The target is a MIP18 family-like domain-containing protein from Sphingobacteriaceae: MKIDLTKPEASDQLKAVQVLMLVMDPELGINIVDMGLIYDINLTDPSRIVVTMTLSSSYCPMGDSIVHGVEKTLQQQFPQRAIIIELVWDPIWTPDRISEEGKSLLERE

The starting binder is a 119-residue nanobody (VHH): QVQLVESGGGLVQAGGSLRLSCAASGSDSSINTMGWYRQAPGKQRELVATIMSRGYIIYADSVKGRFTISRDNAKNTVYLQMNSLKPEDTAVYYCRHREVDYDGVYDYWGQGTQVTVSS

The two are predicted to dock like this:
């Protein structure tokens, strides 16, 4: 996911990314941002945040807990915005979406 | 409770091959990640390869192109085919099995199997 630093919402997008790094993927044990599960965070409308995200598997038994964790974490940081989660399965997640920091985190077990 | 049984380690000359196996018993989770870590004397344990339940694979850079991880879900077994072995591959290789259930995440480790590569 890329952030356009020339836009007025960029500071809030960076804050959103920072707090989403607290949410962990249980399958690999790394945060969902470094996992590459966050496709977009839209804060253009000041009344809401729209997060486009995926999971590594549609059959994950903790999938609902991860999505709820995203919603709750953002609601705490942005109490005046409605949090809307768009859970998508296209484009499909693959390990190529894992960041360089994510790969480093996998090695530390 | 998951139990892991590793096999296939041993002594081999540089350039040779070995195949490691790890069978997991007692697993009832449909979401699990299996993999191999290794620890050489005096070093930290490091990732070698991991394979997710859907078949996605991640390799350490040091083994890409030489090692191949695979799994047989019917047997709950993960394999590591190690080709073009080098003396720096000498280590104890540990199988790891990570389960995701509704109530949490559970990690299991094998006892380790020694791989020794002579020059």

Residues are numbered sequentially along each chain, not by an antibody scheme. The site is mostly loops: the target's P26–G29, S56–M62, and W93 leading into a helix at P95. The binder's CDR1 and CDR3 lie against the first two stretches, and CDR2 reaches from target E27 and L28 across to W93 and P95. Framework side chains meet the target's tail at E107 and E109. All structures and effects here are a structural model's predictions, plausible but unverified by experiment.

## Design 1

The I31N+M52L+V100I+G104S variant is predicted to bind far worse than the start. Binder I31 rests against target E27, Y59 and P61, whereas asparagine only grazes P61. I100 also loses P61, though L52 keeps methionine's partners and S104 has no steady contact. Less nonpolar cover over P61 may be the cost, but no swap is tested alone.

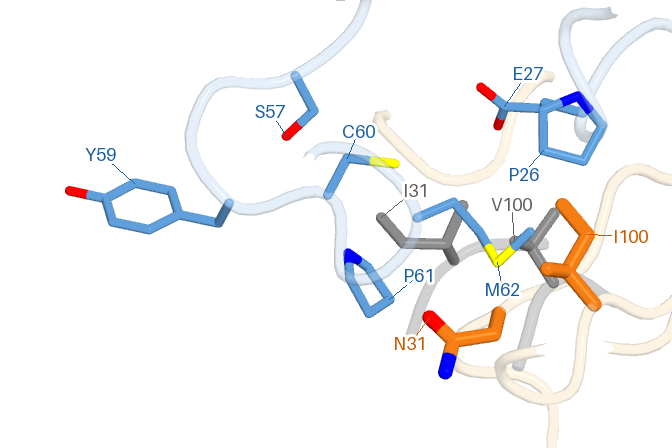
V100I and I31N near target E27, Y59 and P61, with old side chains gray, new ones orange and target residues blue. In every panel, a dashed line is a polar contact in that particular model; some don't hold up in repeat predictions, and the text doesn't count them.

## Design 2

Y56N likely makes the nanobody a tighter binder than the start. The CDR2 tyrosine lies along target W93, T94 and P95 and hydrogen-bonds to the W93 backbone, while asparagine keeps only P95. The contacts don't explain the gain, though a smaller side chain may let the loop settle more easily. Y56N carries forward.

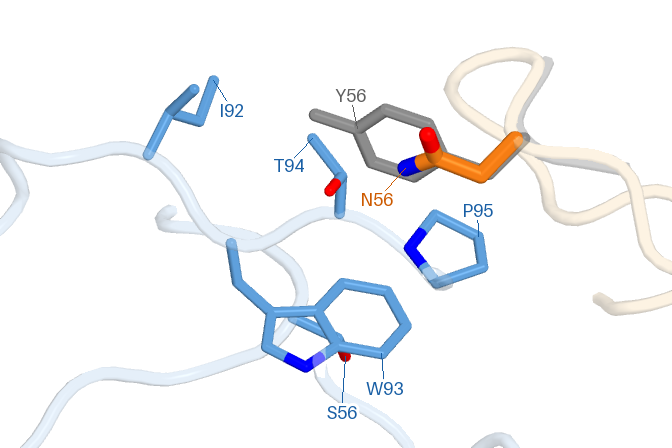
Y56N beside target W93, T94 and P95.

## Design 3

Introduced into the best design so far, S53R produces a large predicted loss in binding. The CDR2 serine hydrogen-bonds to target E27, and with arginine the model cannot place the binder reliably. A positive charge ought to suit a glutamate, so I suspect there is too little room.

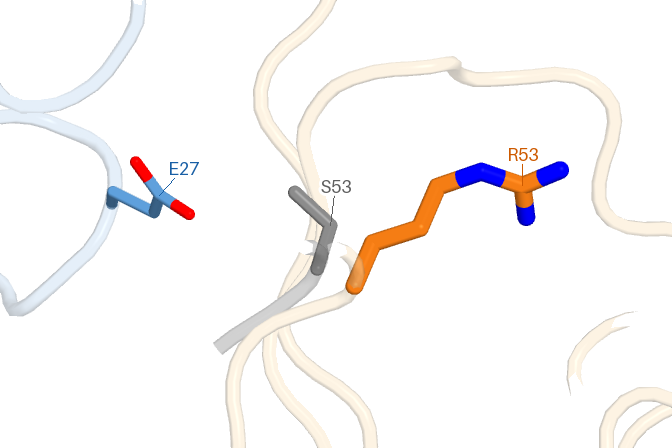
S53R overlaid on the earlier design's pose, beside target E27.

## Design 4

The predicted affinity with S53K trails that of the best design so far by a wide margin. Lysine also leaves the pose uncertain. Both long side chains probably overshoot a spot where serine's short hydroxyl just reaches target E27.

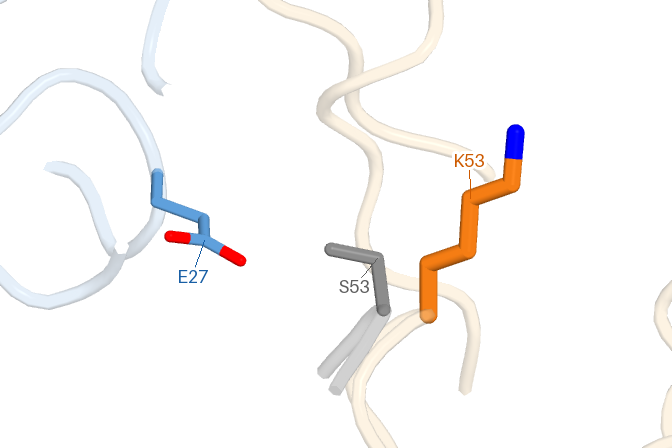
S53K overlaid on the earlier design's pose, beside target E27.

## Design 5

I57P is expected to make this binder stick much less tightly. Either residue only brushes target P95, but proline restricts the backbone and may reshape CDR2. Despite some new contacts nearby, CDR3 loosens: V100 leaves target E27 and M62, and V105 leaves P26. Binder D61 also approaches the like charge of target E100.

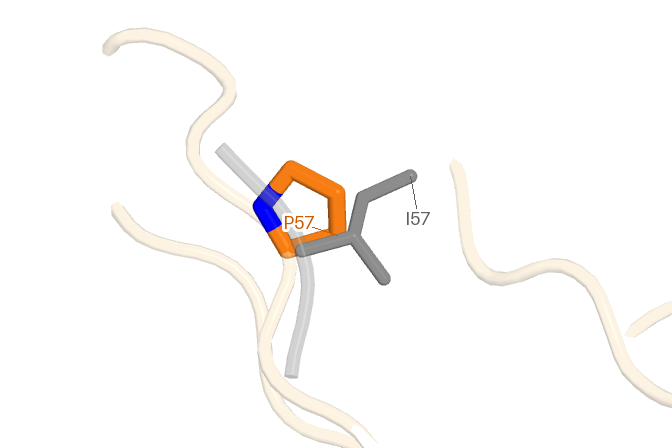
I57P, with no target residue close enough to draw.

## Design 6

The R96Y variant is modelled as binding far worse. At the base of CDR3, R96 forms a salt bridge with target E109, and tyrosine yields no dependable pose. Tyrosine cannot supply that charge pairing, but its ring might also disturb the footing of the loop.

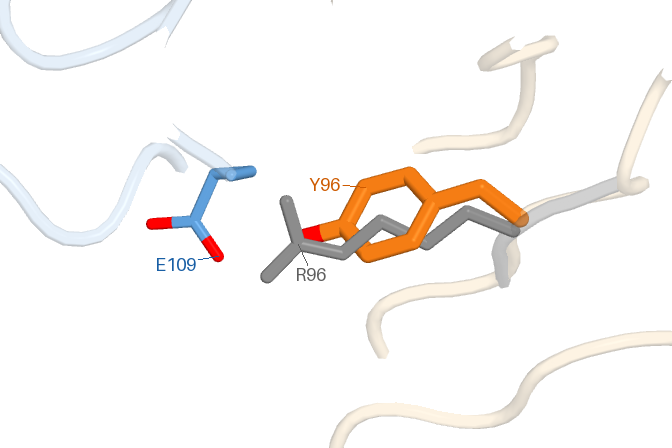
R96Y overlaid on the earlier design's pose, beside target E109.

## Design 7

I31G+N56W+G104E+D107S likely makes a much looser binder. Glycine strips away the CDR1 contacts with target Y59 and P61. Tryptophan covers target W93, T94 and P95 and hydrogen-bonds to the target's S56 backbone, while binder E104 and S107 make no lasting contact. The emptied position 31 is one suspect among the four.

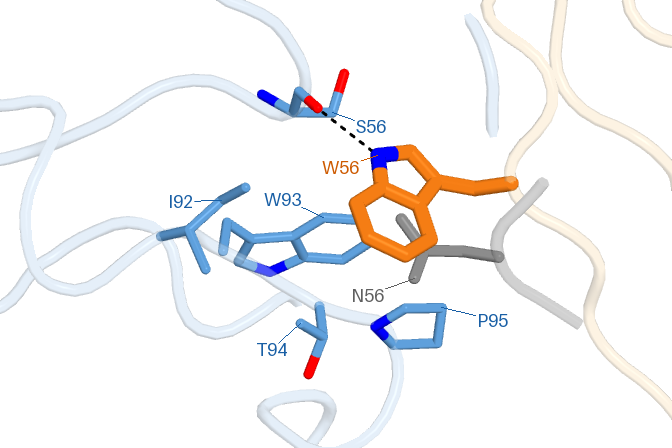
N56W beside target S56, W93, T94 and P95.

## Design 8

Introduced into the best design so far, I31H produces a predicted gain in binding. Histidine trades target E27 and Y59 for C60 and keeps P61, so a flat ring may fit this loop better than a branched chain. Binder T33 shifts its hydrogen bond from the backbone of target E27 to the side chain, and the S53 backbone adds another to E27. I31H is kept.

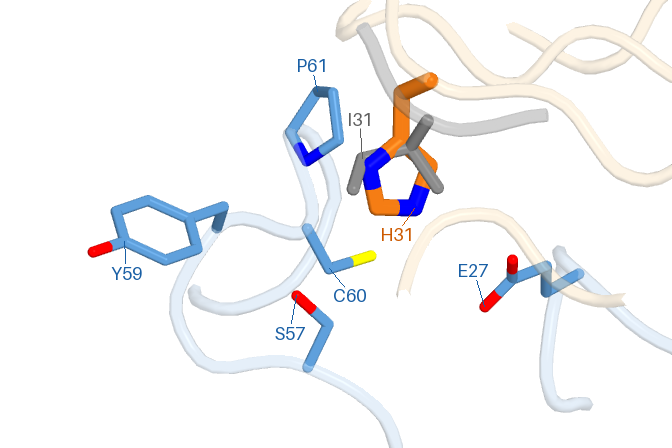
I31H beside target E27, Y59, C60 and P61.

## Design 9

The computed affinity with H31F+R54E+D101R+Y106T exceeds that of the best design so far. Phenylalanine keeps target C60 and P61 and adds E27, S57 and Y59, as might be expected of a larger, nonpolar ring. Binder position 54 moves from target Y59 to S57, and R98 now lies against target E27. Position 101 still only skims target P61 and M62, and 106 stays off the interface. F31 is the appealing explanation, but the credit belongs to the set, and all four carry forward.

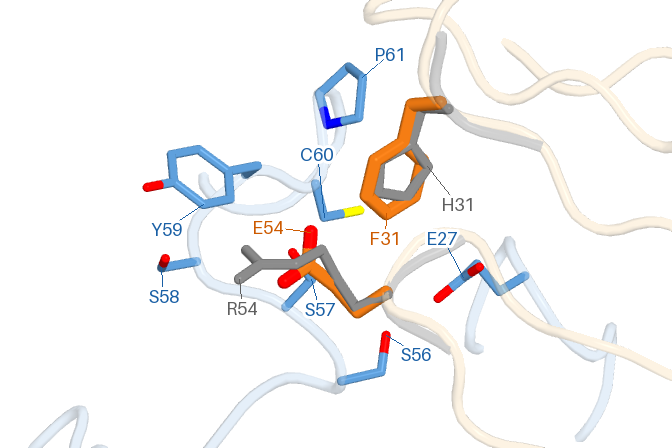
H31F and R54E near target E27, S57, Y59, C60 and P61.

## Design 10

R96Y, tried on this newer background, is predicted to make the binder stick far less tightly. Again no reliable pose emerges, yet this time R96 has no steady target contact to lose. The salt bridge therefore cannot explain both results, and a role in supporting CDR3 seems more likely.

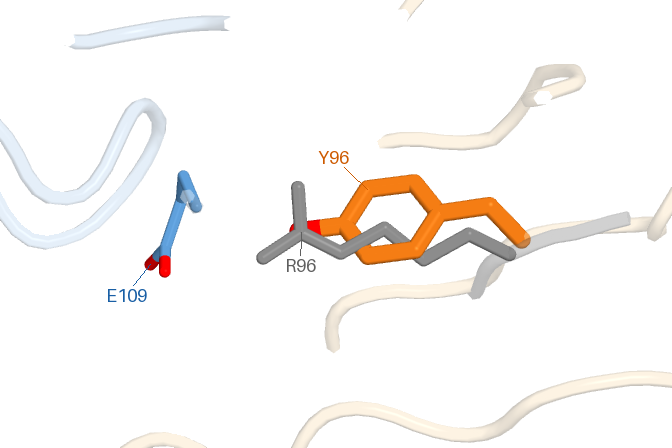
R96Y overlaid on the earlier design's pose, with target E109.

## Design 11

The T50V+E54Q+I57Y+Y102G variant is predicted to bind worse. Glycine removes the CDR3 ring lying on target P61, and Q54 only brushes target S57 and Y59. Positions 50 and 57 remain marginal. Binder V100 picks up P61, but both it and R98 lose their packing against target E27. Thinner CDR3 contact could account for the drop.

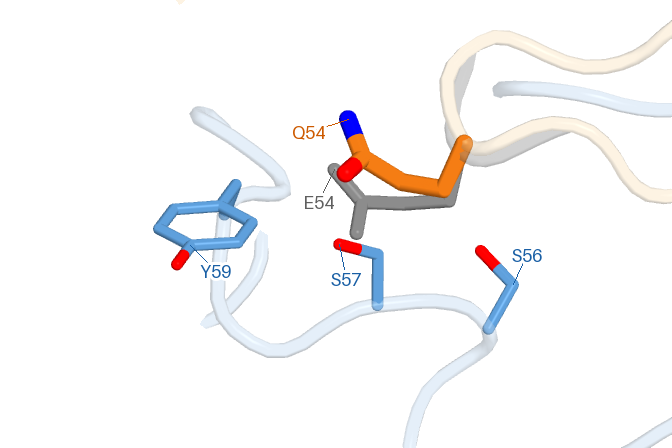
E54Q beside target S56, S57 and Y59.

## Design 12

S53N+I58Q+R98Y+G104S likely leaves the binder much looser, and it docks differently. N53 loses serine's hydrogen bonds to target E27. Q58 abandons the hydrophobic patch of target L28, P95, I98 and L106 for P91 and I92. Y98 gives up arginine's hydrogen bonds to the target's P26 and E27 backbone and lands on W93–P95, while S104 grazes L28. Three apparent anchors go together, so their separate worth is unknown.

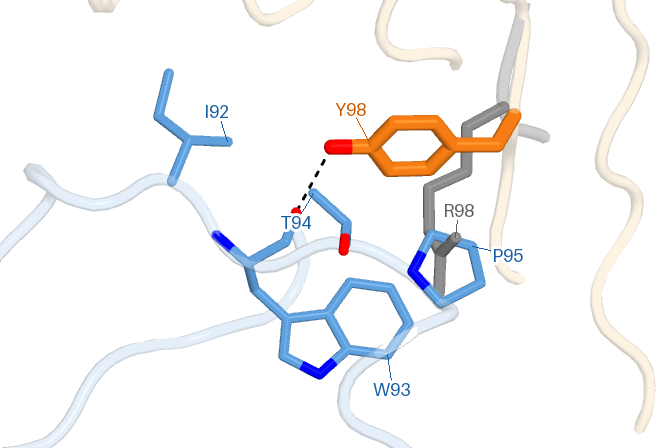
R98Y with the two binders superposed, near target I92, W93, T94 and P95.

## Design 13

Introduced into the best design so far, D28T+F31I+E54G+N56F produces a large predicted loss. I31 gives up target S57 and C60, and G54 also lets go of S57. Binder position 28 has no steady contact either way. F56 adds target T94, but any benefit seems outweighed by the weaker hold on the target's S57–P61 loop.

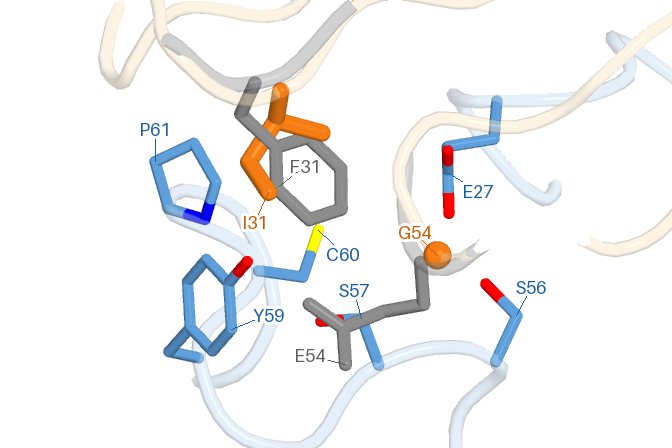
F31I and E54G near target E27, S57, Y59, C60 and P61.

## Design 14

The modelled affinity with F31I+E54L+N56Y+R101D trails that of the best design so far. Three swaps restore starting residues. I31 again misses target S57 and C60, Y56 regains its hydrogen bond to the target's W93 backbone, and D101 stays peripheral. L54 keeps target S57. The result agrees with the earlier gains at 31 and 56, without separating them.

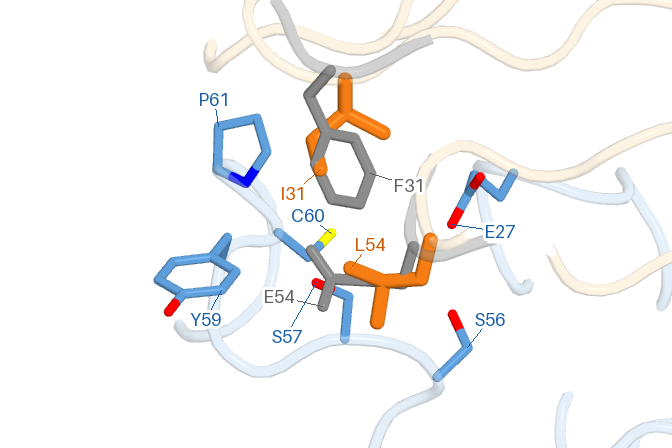
F31I and E54L near target E27, S57, Y59, C60 and P61.

## Design 15

T33A is expected to leave the binder sticking about as tightly as before. This CDR1 position loses its hydrogen bond to target E27, but alanine still sits against that residue. The bond appears dispensable, perhaps because binder S53 and R98 also engage E27. T33 stays.

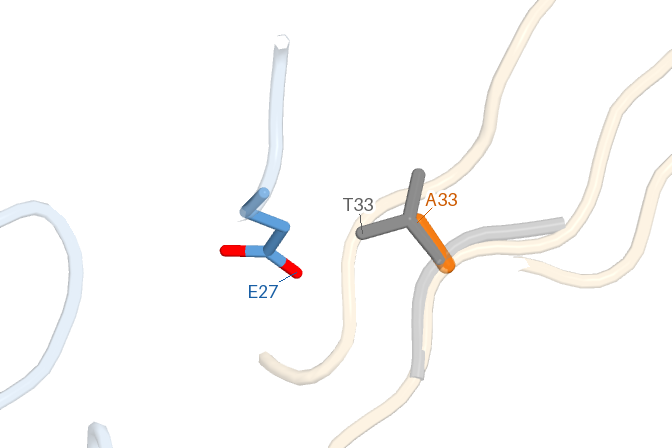
T33A beside target E27.

## Design 16

The N32H variant is predicted to bind about as well. Both side chains sit in CDR1 at the fringe of target E27, so the ring seems to have little to gain or disturb. N32 stays.

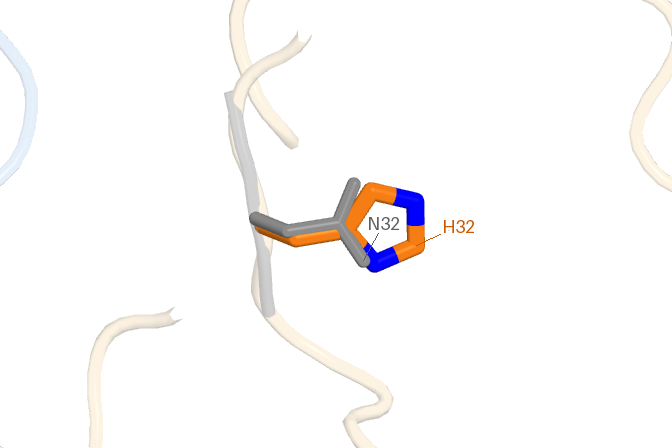
N32H, with no target residue close enough to draw.

## Design 17

F31V likely makes a looser binder. Valine keeps target E27, Y59 and P61 but cannot reach S57 or C60, and binder V100 picking up P61 does not compensate. This single swap supports the idea that the ring's broad reach matters at 31.

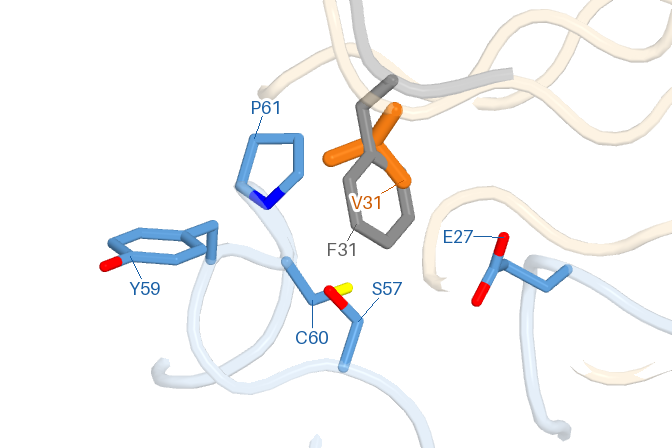
F31V beside target E27, S57, Y59, C60 and P61.

## What the target wants

The best overall is design 9, which differs from the start by I31F+R54E+Y56N+D101R+Y106T. It has a confidently modelled interface and is predicted to bind far better.

Its sequence is: QVQLVESGGGLVQAGGSLRLSCAASGSDSSFNTMGWYRQAPGKQRELVATIMSEGNIIYADSVKGRFTISRDNAKNTVYLQMNSLKPEDTAVYYCRHREVRYDGVTDYWGQGTQVTVSS

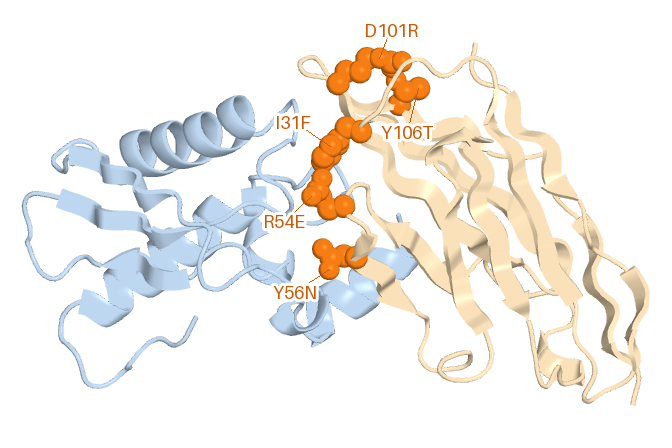
The final complex, target pale blue and binder pale orange, with side chains changed from the start as orange spheres.

The predictions favor a ring at binder position 31, spread across the target's S57–P61 loop: histidine beats isoleucine, and phenylalanine beats valine. They favor a small hydrogen-bonding serine at 53, facing target E27, and asparagine over tyrosine at 56, even at the price of fewer contacts.

The rest of the modelled interface is worth keeping, though never tested singly. Binder R98 hydrogen-bonds to the target's P26–E27 backbone. Hydrophobic M52 and I58 cover the patch around target L28, W93 and P95, while V100, Y102 and V105 lie over target P26, P61 and M62.

Positions 32 and 33 tolerate the swaps tried. The predictions argue against long basic side chains at 53, proline at 57, tyrosine in place of R96, and shrinking the side chain at 31.